User: What surface does this 73-residue minibinder cover on its target, a DUF1850 domain-containing protein from Alphaproteobacteria?

Target: MFRSKLTVFGTRWLAFMASLFILSASAEADSLDGELCLFEGYSDQEIARYSVDSEGMFSLSFIHSVSLTPVLDIYEIKSTGIHQIAEMFEAHGAGLPSFAGDVGAKGWRHQDGKFVLDMDRQFDRIQLRIQREYLNILHLSDQDVTLADFGSSRLGIAICAN

Starting binder: QLFKKQEVKLKNGKTVKVAYHEQPQQYAEEGYMDVLLIVRGELSFVPVPEDATQEEVEEIIAEAAQKVVEALQ

Backbone model:
């Protein structure tokens, strides 16, 4: 009685723990399989896809064609889509401090000689105009992508469809 | 400067100051550019024809500012 109970209980516990580990690893791997897709123009023609980090973060940098100053747009992938969470630009020459008091800007902060404008803008798709002289770069956790190298003046970015 | 400023006369006769910048590297749809608008501390993104004149941009911004102010009431 005692030996058969211990044998059955111990064996079943070990099997459950092993199964639980396998299921947990599989579930966590599935939760990390999101990808970012690059499209030609306004079409659904996929030209590249990229893994994102576990935080779902990426950014886009460029030289603004009007001000001729660098801009960095920061994005987070959420269950509701792509969310732009910030825009960063140079503190000097942007005019932001003087106008921020005029218009009552919220979410404005100064960081490392730059202004950061906090926001929450949702996209299903980010549509970009690409010009080599304005240095459009997609920043991922493992690489930087020079978007002008695709040879298109227009690119779309979205979460990959299945 | 990155941001432009404008005074907008609202339908109620009051004036509001706005700031905006064009985002020619980001579009809502084909043939448009987005304009980031700030009015009374609220951020909005306003689609503007990419070939719009400065006068047309200012008119669209004034209409958008009116809507933002109405939504805050």

Reply: It covers several target strands and adjoining loops, including hydrophobic Phe89, Leu96, Val103, Leu117 and Met119 and positively charged Arg121, Arg129 and Arg154. All structures and outcomes here are computed, and none is measured. Each mutant alters the best binder so far, the incumbent, and is compared with it.

User: Do Phe3 to Leu and Glu30 to Leu compromise binding?

Reply: Yes, severely, in the prediction. Binder Phe3 rests against target Phe89, Leu96 and Phe99, and binder Glu30 against target Tyr42. The mutant cannot be placed reliably, and either mutation could be responsible.

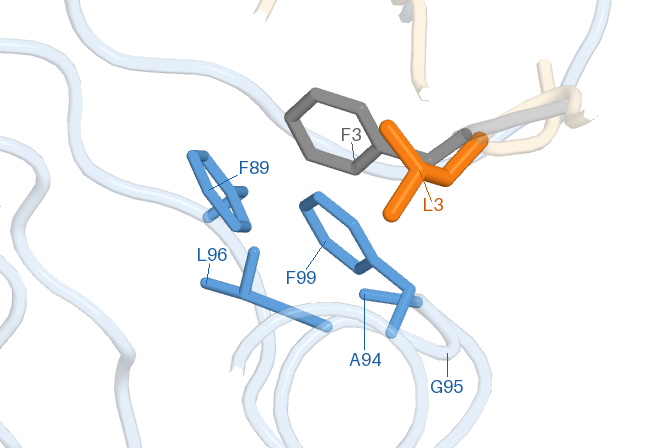
Phe3 to Leu is overlaid on the earlier pose, with the old side chain gray, the new one orange, and target residues including Phe89, Leu96 and Phe99 blue. Only one of the repeated predictions is pictured each time, with dashes for its possible hydrogen bonds; the description keeps to bonds found in a majority of the models.

User: Does Arg40 to Val with Gly41 to Ile outperform the incumbent?

Reply: No, it is predicted to underperform badly, with no dependable pose. The original binder loop makes backbone hydrogen bonds to target Val103 and Gly104. Two branched side chains may prevent the bend those bonds need.

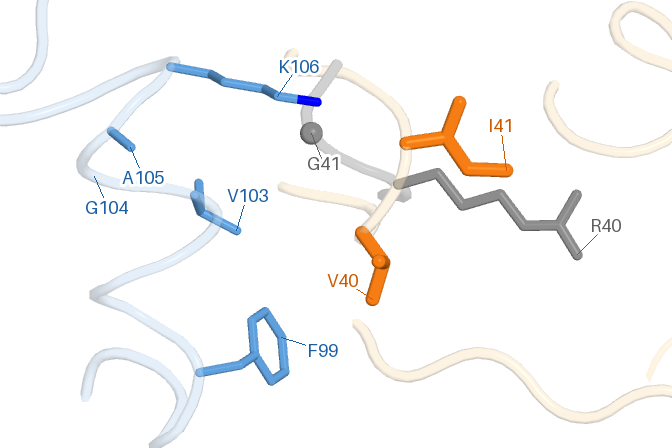
Arg40 to Val and Gly41 to Ile appear beside target Val103 and Gly104.

User: Does binding get worse or better with Tyr27 to Leu?

Reply: Better, by prediction, and this becomes the incumbent. In this binder loop, leucine keeps the backbone bond to target Gln127 and the packing along Gln127, Leu128 and Arg129, while adding target Tyr42 and Arg154. It probably fits among them more snugly than the ring.

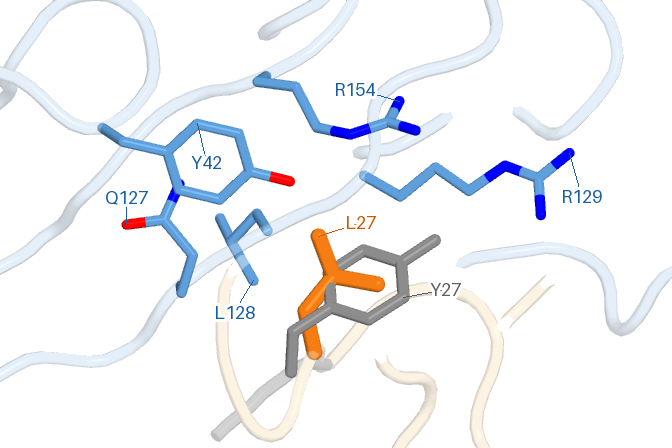
Tyr27 to Leu is shown among target Tyr42, Gln127, Leu128 and Arg154.

User: Does Leu27 to Glu with Arg40 to Gln improve binding, or is it a liability?

Reply: Neither; it is modelled as about neutral, so the incumbent stays. Binder Glu27 trades packing on target Leu128 and Arg129 for a hydrogen bond to target Tyr42 and a salt bridge to Arg154, perhaps an even exchange. Binder Gln40 preserves the backbone bond to target Val103.

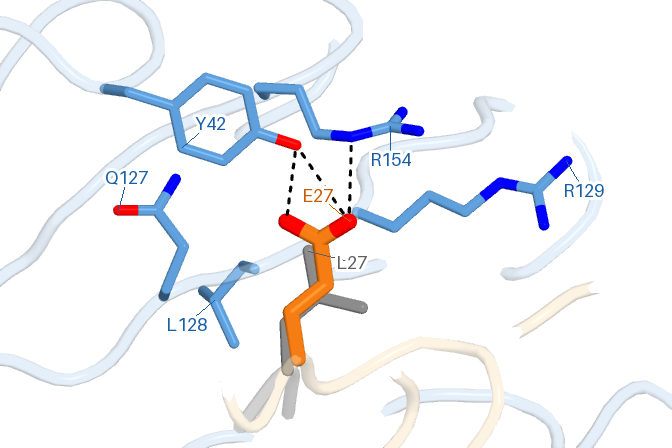
Leu27 to Glu is shown with target Tyr42, Gln127 and Arg154.

User: With Gln1 to Ile and Leu36 to Trp, does it bind less or more avidly?

Reply: About equally, in the prediction, and neither is kept. The binder's first residue leaves target Gly95, while Trp36, on its third strand, reaches target Gln84, Glu87, Leu117 and Met119. Leucine only grazes that patch, yet the extra contact brings no net gain.

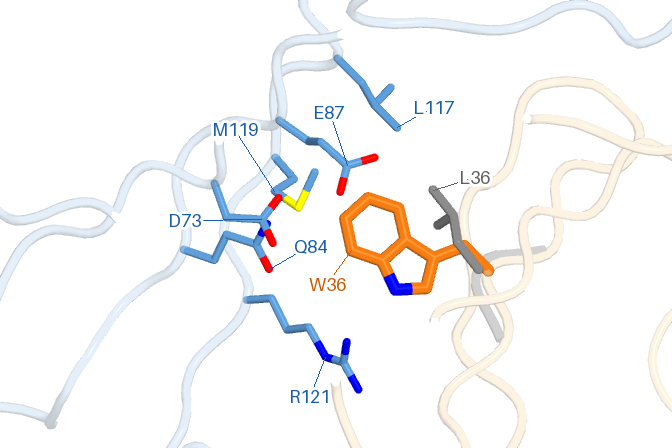
Leu36 to Trp appears with target Gln84, Glu87, Leu117 and Met119.

User: Is the mutant with Lys5 to His and Glu30 to Trp going to bind worse?

Reply: Yes, weaker binding is expected. On the binder's first strand, Lys5 touches target Phe99 and pairs with Asp102, whereas histidine only meets target Pro97. Binder Trp30 still touches target Tyr42, but binder Leu27 no longer does, possibly through crowding.

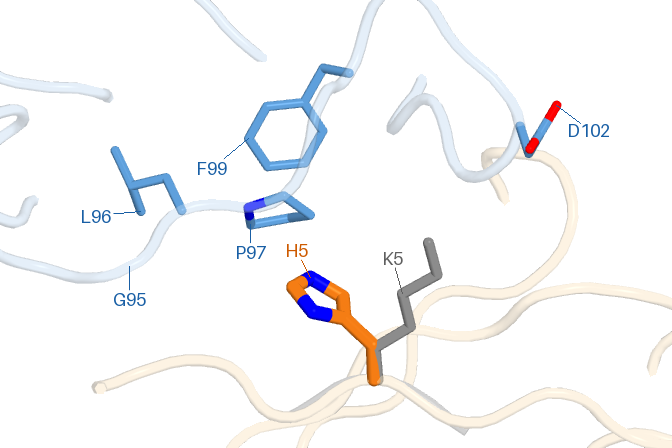
Lys5 to His is shown near target Pro97, Phe99 and Asp102.

User: Does Glu30 to Trp alone compromise binding?

Reply: Yes, the predicted loss is large, and no trustworthy pose emerges. This binder loop position beside target Tyr42 seems to suit glutamate much better than a bulky ring. The contacts do not explain why the preceding double mutant suffers less.

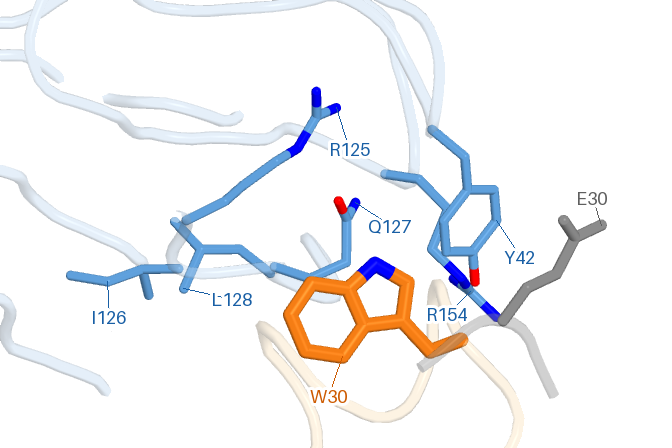
Glu30 to Trp is overlaid on the earlier pose near target Tyr42 and Arg154.

User: Does Leu2 to Gln with Val18 to Trp outperform the incumbent?

Reply: No, it is computed to underperform. Binder Gln2 gains a hydrogen bond to target Thr69 but loses leucine's contact with target Phe89 and its backbone bond to Gly93. Binder position 18 only brushes target Val103 either way. Lost hydrophobic packing is plausible, though tryptophan could also disturb the binder's second strand.

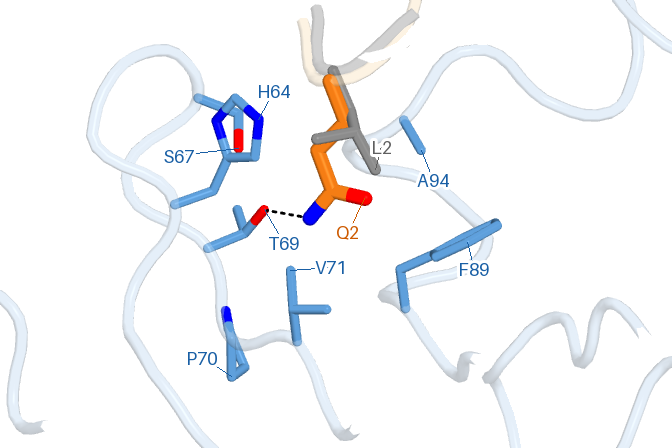
Leu2 to Gln appears with target His64, Thr69, Phe89 and Ala94.

User: Is binding worse or better with Gln26 to Ile and Phe45 to Trp?

Reply: Better, the prediction says, and both join the incumbent. Binder loop residue 26 exchanges a hydrogen bond to target Tyr75 for glancing contacts that include target Phe123, Ile126 and Leu128, a nonpolar setting that may suit isoleucine. On the binder's fourth strand, Trp45 lies against target Met119 and Arg121, as phenylalanine does.

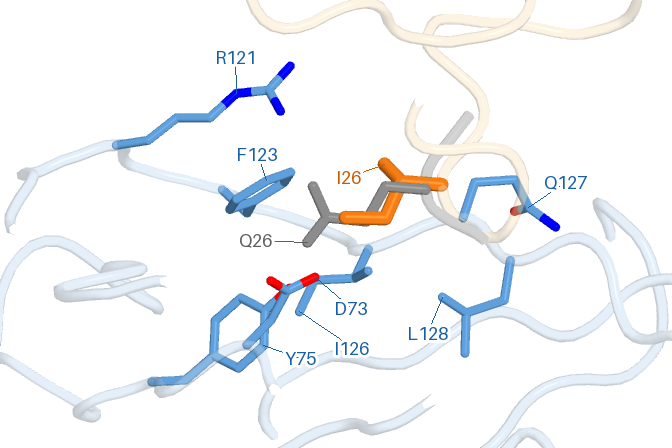
Gln26 to Ile is shown among target Tyr75, Phe123, Ile126 and Leu128.

User: Is Pro24 to Trp with Glu50 to Asn an improvement or a liability?

Reply: Neither; predicted binding is similar, so the incumbent stands. Binder loop residue 24 leaves target Phe62 and Arg129 for Ser65, and binder Asn50 lacks the salt bridges to target Arg129 and Arg154. Binder Glu30 now pairs with that Arg154, which may compensate.

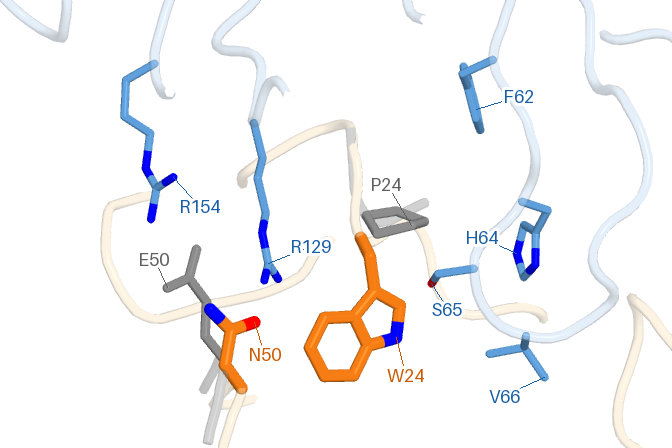
Pro24 to Trp and Glu50 to Asn appear with target Phe62, Ser65, Arg129 and Arg154.

User: Do Leu27 to Ala and Glu30 to Val make it bind less or more avidly?

Reply: Far less avidly, as modelled. Binder Ala27 keeps the backbone bond to target Gln127 but none of leucine's packing, while binder Val30 still touches target Tyr42. Alanine is probably too short, although losing the glutamate may also matter.

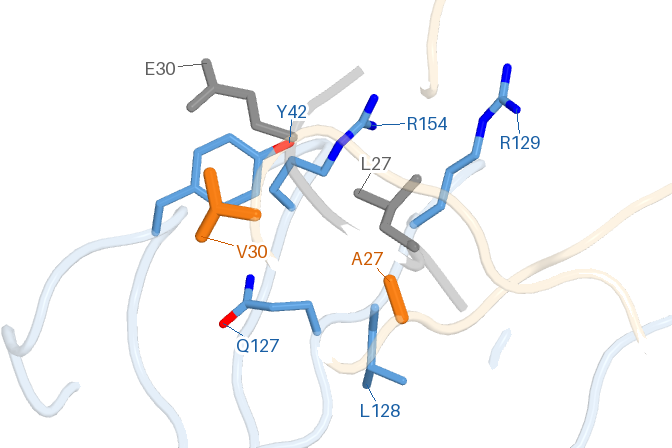
Leu27 to Ala and Glu30 to Val are shown with target Tyr42, Gln127 and Arg154.

User: Will Pro24 to Tyr with Trp45 to Phe make it bind worse?

Reply: No, about equally by prediction, and the incumbent remains. Binder Tyr24 meets target His64 and Val66 instead of Phe62 and Arg129, and either ring at binder position 45 covers target Met119 and Arg121. This hints that binder Ile26 matters more than Trp45, but the second mutation leaves that unproven.

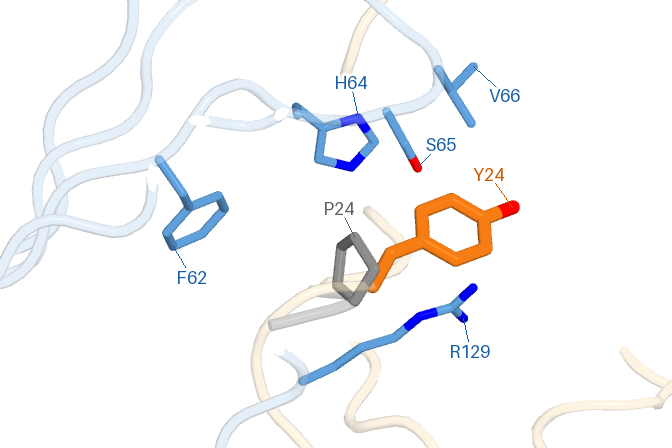
Pro24 to Tyr appears beside target Phe62, His64 and Val66.

User: Do Val18 to Ile and Leu43 to Pro compromise binding?

Reply: Yes, predicted binding falls. Binder position 18 still only skims target Val103, while binder Pro43 loses leucine's hold on target Leu117 and Met119. Proline lacks a backbone amide hydrogen, so it may also unsettle the fourth strand.

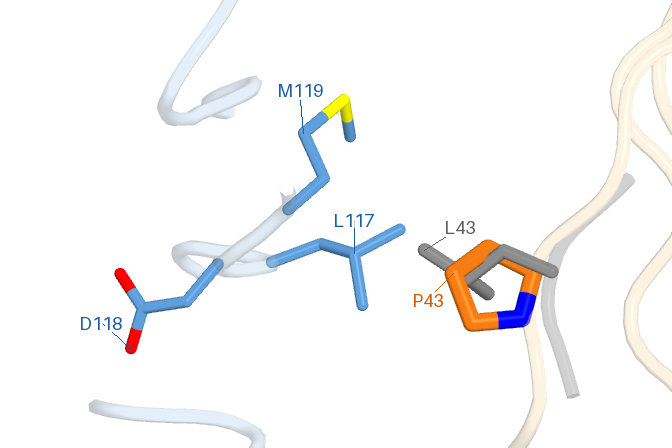
Leu43 to Pro is shown with target Leu117, Asp118 and Met119.

User: Does Leu36 to Tyr outperform the incumbent?

Reply: No, they are predicted to perform alike, so leucine stays. Tyrosine adds packing and hydrogen bonds with target Gln84 and Arg121. However, binder Trp45 loses target Met119 and binder Gly41 loses its bond to target Gly104, which may cancel the benefit.

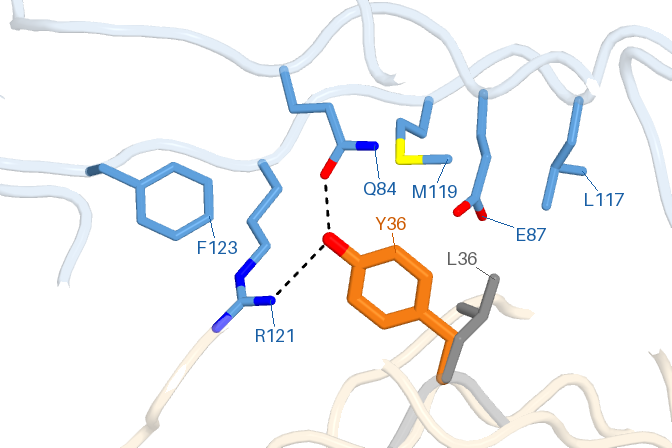
Leu36 to Tyr appears among target Gln84, Glu87, Met119 and Arg121.

User: Does binding get worse or better with Asp34 to Ser and Ile38 to Arg?

Reply: Much worse, by prediction, and the mutant's placement is uncertain. On the binder's third strand, Asp34 pairs with target Arg121 and Ile38 touches target Val103. Removing a salt bridge or putting charge against a nonpolar patch could each be costly.

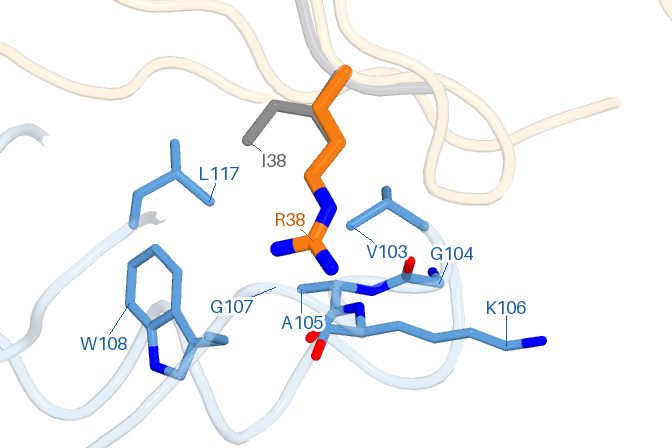
Ile38 to Arg is overlaid on the earlier pose near target Val103, Trp108 and Leu117.

User: Does Glu22 to Gln with Pro24 to Lys improve binding, or is it a liability?

Reply: It is a major predicted liability, leaving no credible pose. In the incumbent, the Glu22 and Pro24 backbones bond to target His64 and Arg129, respectively. Since mutants with aromatic replacements for that proline hold up, the shift toward positive charge near target Arg129 is a likelier cause than losing proline itself.

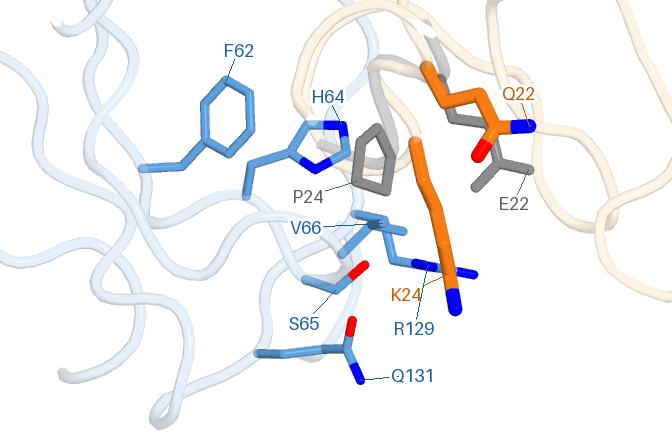
Glu22 to Gln and Pro24 to Lys are overlaid on the earlier pose near target His64 and Arg129.

User: Does the Leu43 to Phe mutant bind less or more avidly?

Reply: About equally, as computed, so leucine is retained. Both side chains lie against target Leu117 and Met119, suggesting that either hydrophobic shape serves.

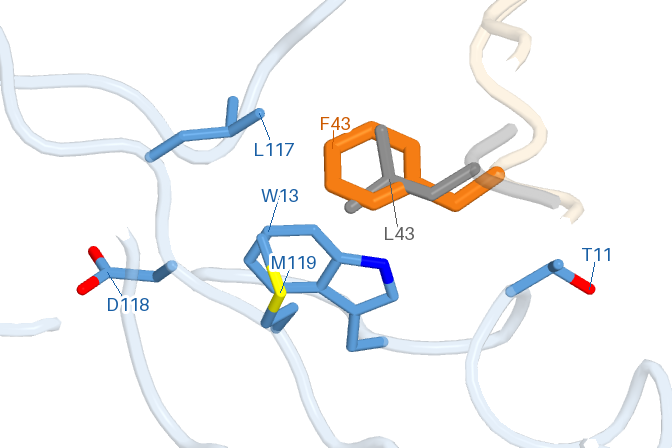
Leu43 to Phe is shown beside target Leu117 and Met119.

User: Is the mutant with Glu30 to Met and Gly41 to Asn going to bind worse?

Reply: Yes, far worse in the prediction, with no reliable arrangement on the target. It alters both the binder's Glu30 contact with target Tyr42 and the glycine that bonds to target Val103 and Gly104, so the blame cannot be divided.

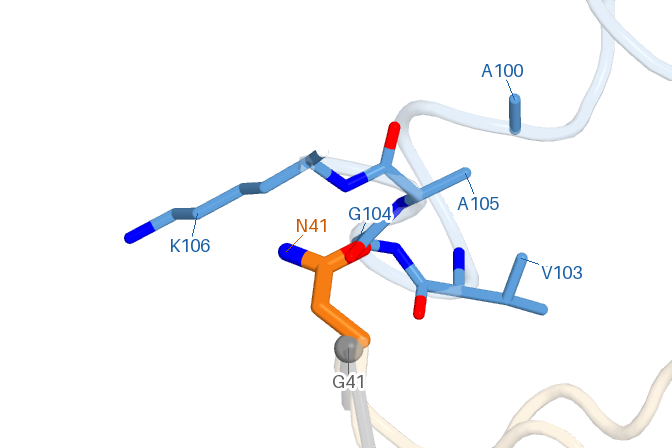
Gly41 to Asn is overlaid on the earlier pose beside target Val103 and Gly104.

User: Do Lys5 to Tyr and His21 to Met compromise binding?

Reply: No, they are a predicted improvement, and both are kept. Binder Tyr5 leaves target Phe99, hydrogen-bonds to the backbone of target Gly95 and Leu96, and packs against Gly95 and Val103. On the binder's second strand, Met21 trades a hydrogen bond to target Glu87 for packing on target Phe89. Both may fit this largely nonpolar region better, but neither is tested alone.

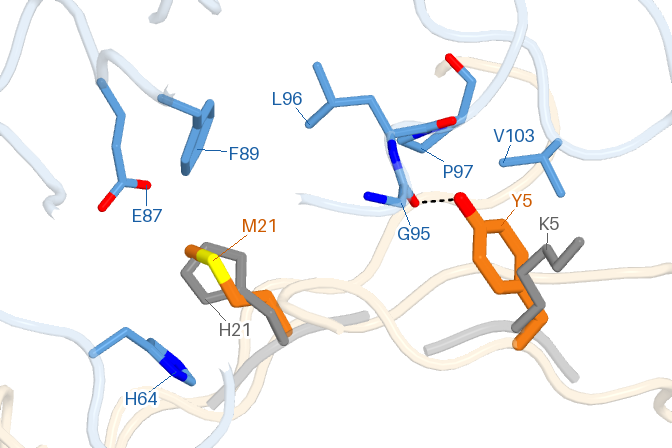
Lys5 to Tyr and His21 to Met appear with target Phe89, Gly95, Leu96 and Val103.

User: Which design is best overall?

Reply: The one combining Lys5 to Tyr, His21 to Met, Gln26 to Ile, Tyr27 to Leu and Phe45 to Trp. It is predicted to bind far better than the start, with a confidently modelled interface.

Final binder: QLFKYQEVKLKNGKTVKVAYMEQPQILAEEGYMDVLLIVRGELSWVPVPEDATQEEVEEIIAEAAQKVVEALQ

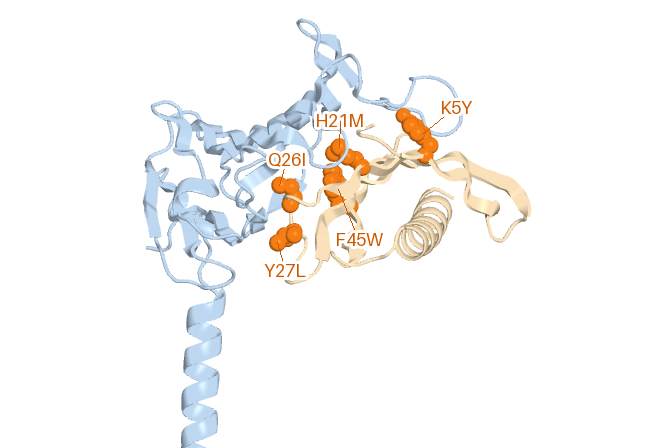
The final complex shows the target in pale blue and the binder in pale orange, with side chains that differ from the start as orange spheres.

User: What does this target want from a binder?

Reply: The predictions favor hydrophobic cover around target Phe89 and the Gly95 loop, supplied by binder Leu2, Phe3, Tyr5 and Met21. Along target Gln127 to Arg129, they favor binder Leu27, with glutamate a possible substitute, and nonpolar Ile26 beside it. Target Leu117 and Met119 suit leucine or phenylalanine at binder position 43 and an aromatic ring at 45.

They also favor keeping binder Glu30 beside target Tyr42 and, on evidence from paired mutations only, binder Asp34 for its salt bridge, Ile38 for packing and Gly41 for its backbone bonds. Extra bulk at binder position 36 brings no clear gain. In the binder, they argue against tryptophan at 30 and, less certainly, alanine at 27, proline at 43 and positive charge at 24 or 38.